Engineer: The target is an ASCH domain-containing protein from Cyclobacteriaceae, possibly just one domain of it: MLLGFKKQFTGPILDGTKIFTIREKRKIEPKIGEKLHMYSGLRTKHTELISKEHTLTGIQTVNMLVSKSINRLKVVIYVDDSCLTETQLKMFIQSDGFENIEEFSDFWLEGIFYNKYGYRSIVKNNFVMYHWTGFRF

The starting nanobody, numbered sequentially along its chain, is: QVQLVESGGGLVQAGGSLRLSCTASGRTLSNVNMAWFRQAPGKEREFLATVKWIEGTTYYMDSVKGRFTISRDKGKNTVYLQMDSLKPEDTAVYYCTAVFLDGGVQKYWGQGTQVTVSS

Backbone model:
């Protein structure tokens, strides 16, 4: 399985912080035990290998809302149809390779403009976590 | 909990060398990865190198490969970054990290040490 990442995730992948990736669900899902080939700059002349040492260990479903206004940040994540608690959300964000909820939110809201109600938001349905450790939500 | 104390930063002329140290306390180091990052003003933090504590296996980014060497001394609970052939673009705050891999992920950051390379 070929996986492309932004350069910011090279460190977290290699130091073991990032233990899953969130992707749109495929028509044909990968099999457990499949090799993960992780690159930065995929489909560019500056493609760099990050790691080939990991295998797919599990898949969980993800639905999420990220909403940001000038004064408020709201992140709601469901994993396998269960809403993450505040503690689980902090763990989710760190284990996805982000230092804090602001960094996570800015990643997902990139290119999203304020609407007429004064907020930027996304809703992601039909997404999954591809795991390469034994950790689960 | 875990504390990481960095030392060895300072002012150095281009072409010079520095050795950074990071000493860990508060937890037994076993299933842990130690790493060095840096951040220059106005830039994103940059991963440099990592070492697996038990196996001693290392990885380096191409930007520092051949100039920087990560190593550890298990007896001192210390990881090192030997930086040779320093360039002005190496000027940054250097951060040590420890990532514990027992069950979930637990990551700790040092407070950083300034490295300034003058031309």
């Amino acid at each position: 399985m070929l996986l492309g990442f932004k350069k910011q995730f090279t460190g977290p992948i290699l130091d073991g912080t990032k233990i899953f990736t969130i992707r749109e669900k495929r028509k044909i899902e990968p099999k457990i035990g499949e090799k993960l080939h992780m690159y930065s700059g995929l489909r560019t002349k500056h493609t760099e290998l990050i790691s080939k040492e990991h295998t797919l260990t599990g898949i969980q479903t993800v639905n999420m809302l990220v909403s940001k206004s000038i004064n408020r940040l709201k992140v709601v994540i469901y994993v396998d149809d269960s809403c993450l608690t505040e503690t689980q959300l902090k763990m989710f964000i760190q284990s996805d390779g982000f230092e804090n909820i602001e960094e996570f939110s800015d990643f997902w809201l990139e290119g999203i403009f304020y609407n007429k109600y004064g907020y930027r938001s996304i809703v992601k349905n039909n997404f999954v976590m591809y795991h390469w450790t034994g950790f689960r939500f | 909990q875990v504390q990481l104390v960095e030392s060895g930063g300072g002012l150095v002329q281009a072409g010079g060398s520095l050795r950074l140290s990071c000493t860990a306390s508060g937890r037994t180091l076993s299933n842990v990865n130690m790493a060095w990052f840096r951040q220059a003003p106005g830039k994103e933090r940059e991963f440099l190198a990592t070492v697996k504590w038990i196996e001693g296996t290392t990885y380096y980014m191409d930007s520092v490969k051949g100039r920087f060497t990560i190593s550890r001394d298990k007896g001192k609970n210390t990881v090192y970054l030997q930086m040779d052939s320093l360039k002005p673009e190496d000027t940054a705050v250097y951060y040590c990290t420890a990532v514990f891999l027992d069950g979930g992920v637990q990551k700790y950051w040092g407070q950083g040490t300034q490295v300034t390379v003058s031309s």

Analyst: Every structure and outcome here is computed, and none rests on a binding measurement.

Engineer: If the first trial introduces L101F in the binder's CDR3, should we expect an improvement?

Analyst: Yes, an improvement is expected. L101 rests against the target's G16, and F101 does the same. Glycine has no side chain, so a flat ring may cover its exposed backbone better than a branched leucine. This variant becomes the parent, the design that later swaps build on.

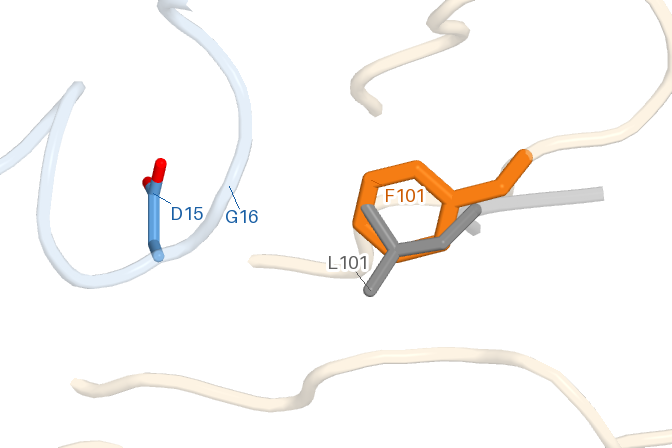
L101F beside the target's D15 and G16, with the old side chain gray, the new one orange and target residues blue. In every panel, a dashed line is a polar contact in that particular model; the text counts only contacts that most of the models share.

Engineer: Would you keep or drop K107Q, also in CDR3?

Analyst: Drop it; predicted binding suffers badly. K107 forms salt bridges with the target's D15 and E99 and packs against its T17. With glutamine, no reliable bound pose emerges. A neutral amide cannot form those salt bridges, which may be part of the loss.

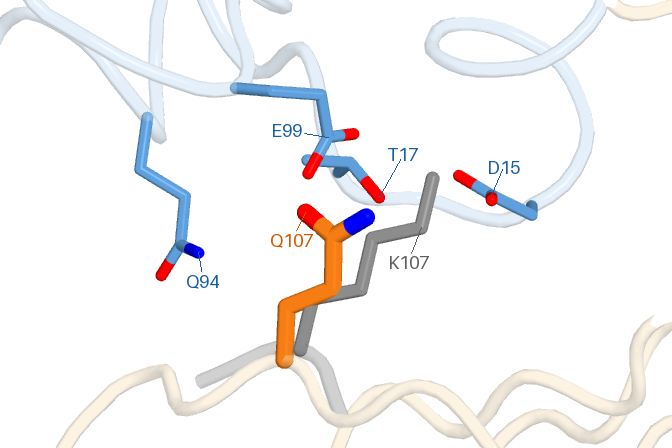
K107Q laid onto the parent's pose, with the target's D15, T17, Q94 and E99.

Engineer: Is G103I, in the same loop, a stronger or weaker binder than the parent?

Analyst: Neither; it is predicted to be about on par. G103 only grazes the target's M91 and F135, and isoleucine gets no further. The added hydrophobic bulk apparently finds little to settle against, so the parent keeps glycine.

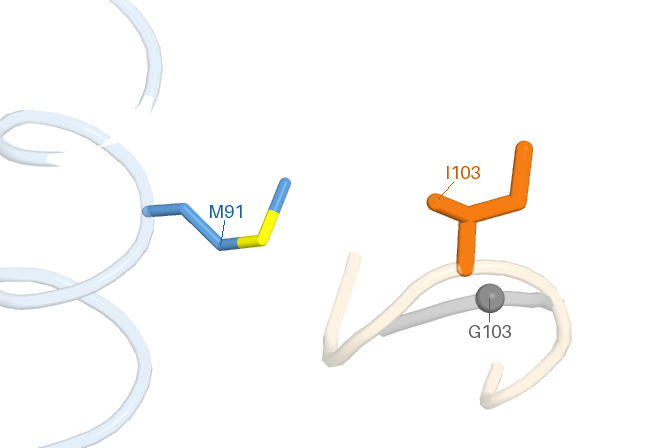
G103I with the target's M91.

Engineer: Should we expect T50A, in CDR2, to help?

Analyst: Yes, it is predicted to improve binding. Threonine and alanine both make only marginal contact with L14 and D15 on a target helix. The difference appears elsewhere: the binder's Y59 gains a hydrogen bond and packing with the target's E53. The smaller side chain may let the neighboring surfaces settle closer. The parent now carries L101F+T50A.

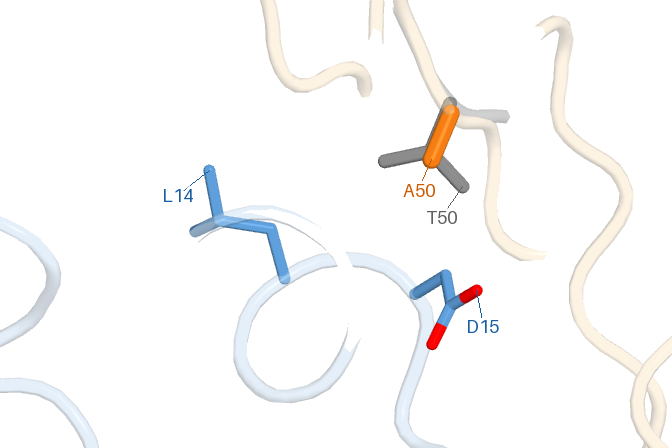
T50A with the target's L14 and D15.

Engineer: Does N33L, in CDR1, stay or go?

Analyst: It goes; modelled binding falls sharply. N33 packs against the target's D15 and hydrogen bonds to its backbone, whereas the leucine variant has no dependable pose. Leucine is similar in size but its side chain cannot hydrogen bond, which suggests that this spot needs a polar partner.

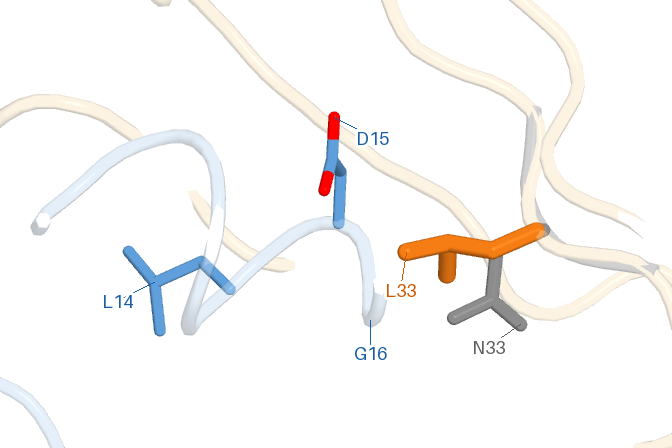
N33L laid onto the parent's pose, with the target's L14, D15 and G16.

Engineer: Is V99I, in the binder's CDR3, stronger or weaker than the parent?

Analyst: Weaker, by prediction. In the parent, V99 just brushes the target's D15, G16 and T17. I99 packs against D15, as the binder's F47 now does too, but K107 loses its packing on T17. The extra methyl group may shift the fit at K107's expense, so valine stays.

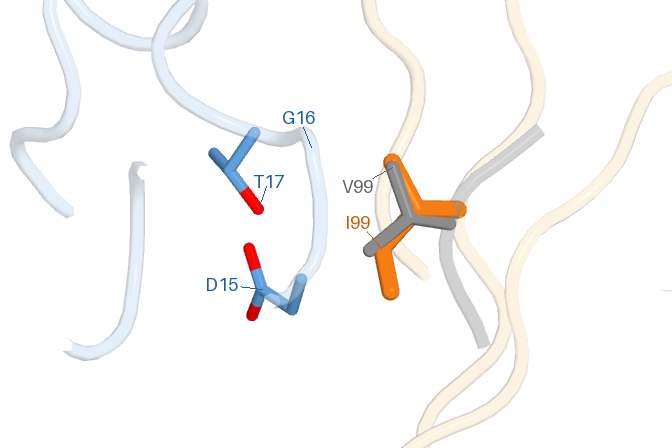
V99I with the target's D15, G16 and T17.

Engineer: If we introduce K107I, should the binder improve?

Analyst: No, expect a steep decline. Where lysine reaches the target's D15, T17 and E99, isoleucine leaves the complex without a credible pose. A short, branched hydrocarbon offers nothing to the acidic side chains and probably lacks the reach as well. The parent retains K107.

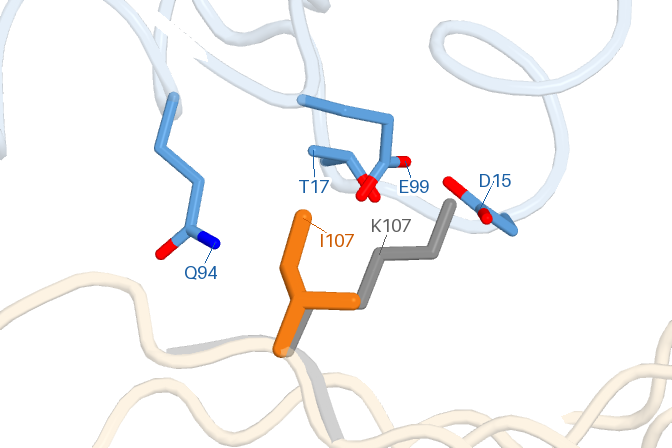
K107I laid onto the parent's pose, with the target's D15, T17, Q94 and E99.

Engineer: Would you keep V105Y, in CDR3?

Analyst: No, predicted binding is far poorer. V105 sits against T17 and I19 in a target loop, a natural match for a small hydrophobic side chain. Tyrosine yields no trustworthy pose, perhaps because its ring is too large for that space.

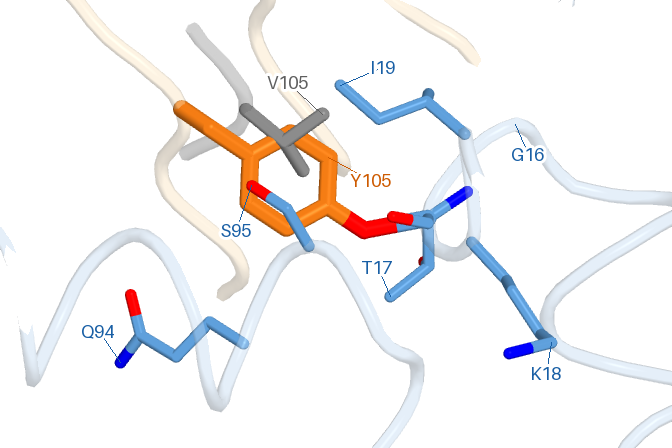
V105Y with the target's G16 to I19, Q94 and S95.

Engineer: How does A50Y compare with the parent, stronger or weaker?

Analyst: Much weaker in the prediction. Tyrosine packs against the target's L14, which alanine hardly reaches. But the binder's N33 loses its packing on D15, and Y59 loses both its hydrogen bond and its packing with E53. The ring seems to wedge its neighbors away from the target, consistent with alanine also outperforming threonine here. A50 stays.

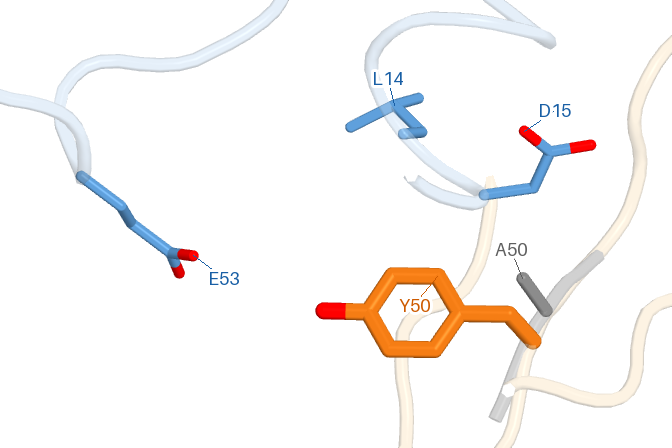
A50Y with the target's L14, D15 and E53.

Engineer: Should we expect an improvement from K107R?

Analyst: No, expect a large decline. Arginine preserves lysine's salt bridges to the target's D15 and E99 and its packing on T17, and even adds a hydrogen bond to T17. Those contacts don't explain the loss. With glutamine and isoleucine also faring badly, I infer that the site needs lysine's slender shape as well as its charge, so the parent is unchanged.

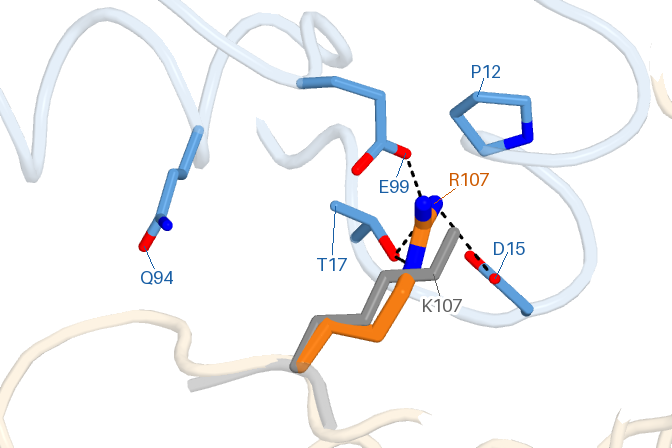
K107R with the target's P12, D15, T17, Q94 and E99.

Engineer: Keep or drop T97N, at the base of CDR3?

Analyst: Drop it; computed binding suffers heavily. T97 scarcely meets the target's D15, yet asparagine leaves no convincing pose. So faint a contact cannot account for that. Threonine's branched side chain suits a beta strand and may help support the loop, but that is conjecture.

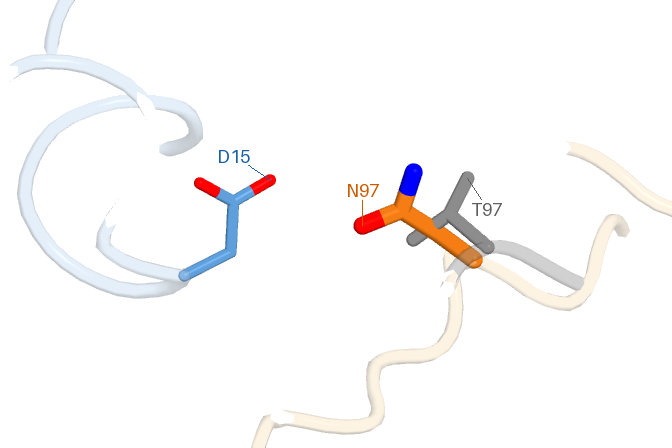
T97N laid onto the parent's pose, with the target's D15.

Engineer: Is V105I stronger or weaker than the parent?

Analyst: It is predicted to be far weaker. Isoleucine packs against the target's T17 and I19 just as valine does, so the contacts show no cause. Taken with tyrosine, it suggests a snug site where even one added carbon is costly. We stay with V105.

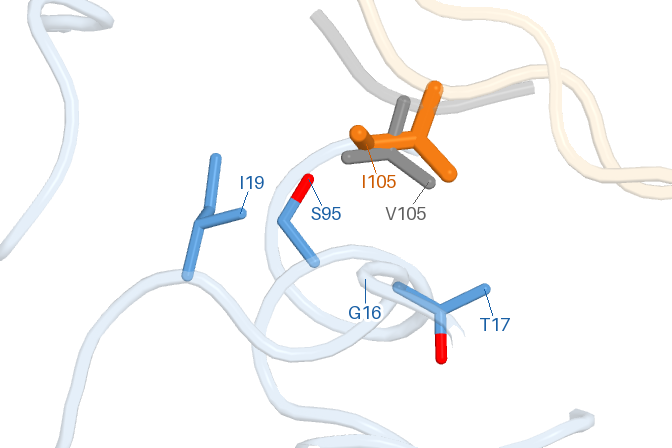
V105I with the target's G16, T17, I19 and S95.

Engineer: If we introduce G103S, should binding improve?

Analyst: No, expect no meaningful change. Serine, like glycine, only skims the target's M91 and F135. Neither a small polar group nor a larger hydrophobic one makes a difference, so this position probably lies at the interface's fringe. The parent keeps G103.

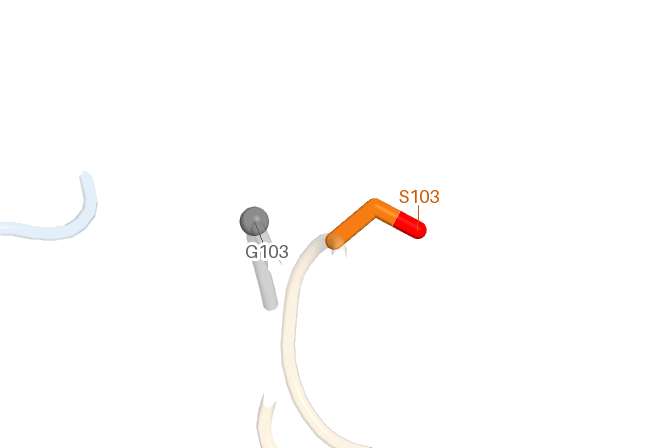
G103S, with no target residue near enough to be drawn.

Engineer: Would you keep or drop Y59R, in CDR2?

Analyst: Either way; predicted binding hardly shifts. Y59 packs against the target's L14 and E53 and hydrogen bonds to E53. Arginine still packs against L14, hydrogen bonds to its backbone and forms a salt bridge with E53, while the binder's N33 loses its packing on D15. Gains and losses may cancel, and with no clear advantage, tyrosine stays.

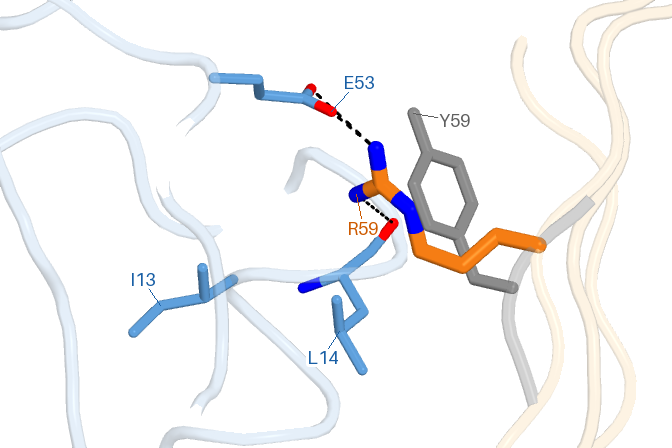
Y59R with the target's I13, L14 and E53.

Engineer: Is A35G, in CDR1, stronger or weaker than the parent?

Analyst: Neither; it is modelled as roughly level. A35 makes slight contact with the target's D15, and glycine has no consistent contact at all. Meanwhile the binder's F37 gains packing on D15, perhaps making up for the missing methyl group. The swap is not carried forward.

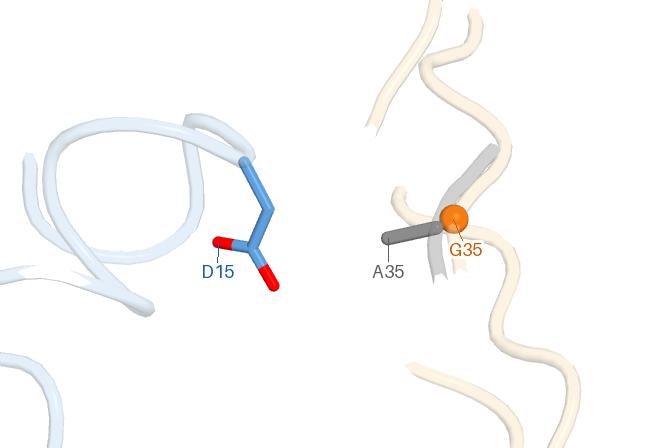
A35G with the target's D15.

Engineer: Which design comes out best overall?

Analyst: L101F+T50A, which is predicted to bind better than the start, with moderate confidence in its interface. Its sequence is: QVQLVESGGGLVQAGGSLRLSCTASGRTLSNVNMAWFRQAPGKEREFLAAVKWIEGTTYYMDSVKGRFTISRDKGKNTVYLQMDSLKPEDTAVYYCTAVFFDGGVQKYWGQGTQVTVSS

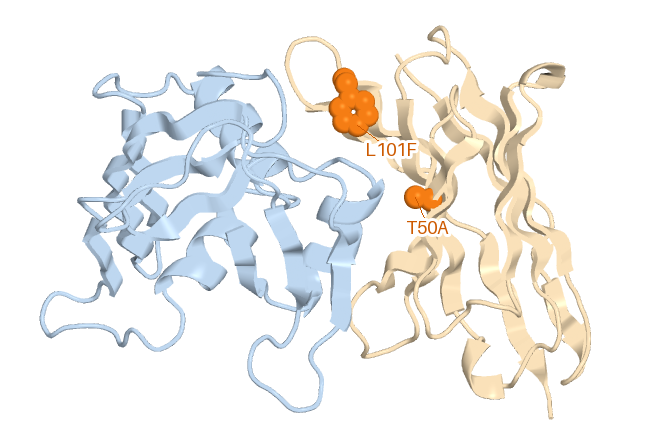
The whole final complex, with the target pale blue, the binder pale orange and the side chains that differ from the start as orange spheres.

Engineer: What does this target want from a binder?

Analyst: The predictions favor a close fit around the target's L14 to I19, with polar partners for its acidic residues. On the binder, that means lysine at 107 for the target's D15 and E99, asparagine at 33 for D15's backbone, and compact valine at 105 against T17 and I19. They also favor phenylalanine at 101 over the target's G16, a small alanine at 50, and tyrosine or arginine at 59 to span the target's L14 and E53.

The binder's F47 lies against the target's G11 and L14, M61 against T10, K52 pairs with E53, and W109 hydrogen bonds to E99, though no trial tests these positions. Binder positions 35 and 103 tolerate the swaps tried without benefit.

The predictions argue against extra bulk at binder positions 50, 99 and 105, leucine at 33, asparagine in place of T97, and replacing K107, even with arginine. A new contact or a conservative swap is no guarantee of a better predicted fit.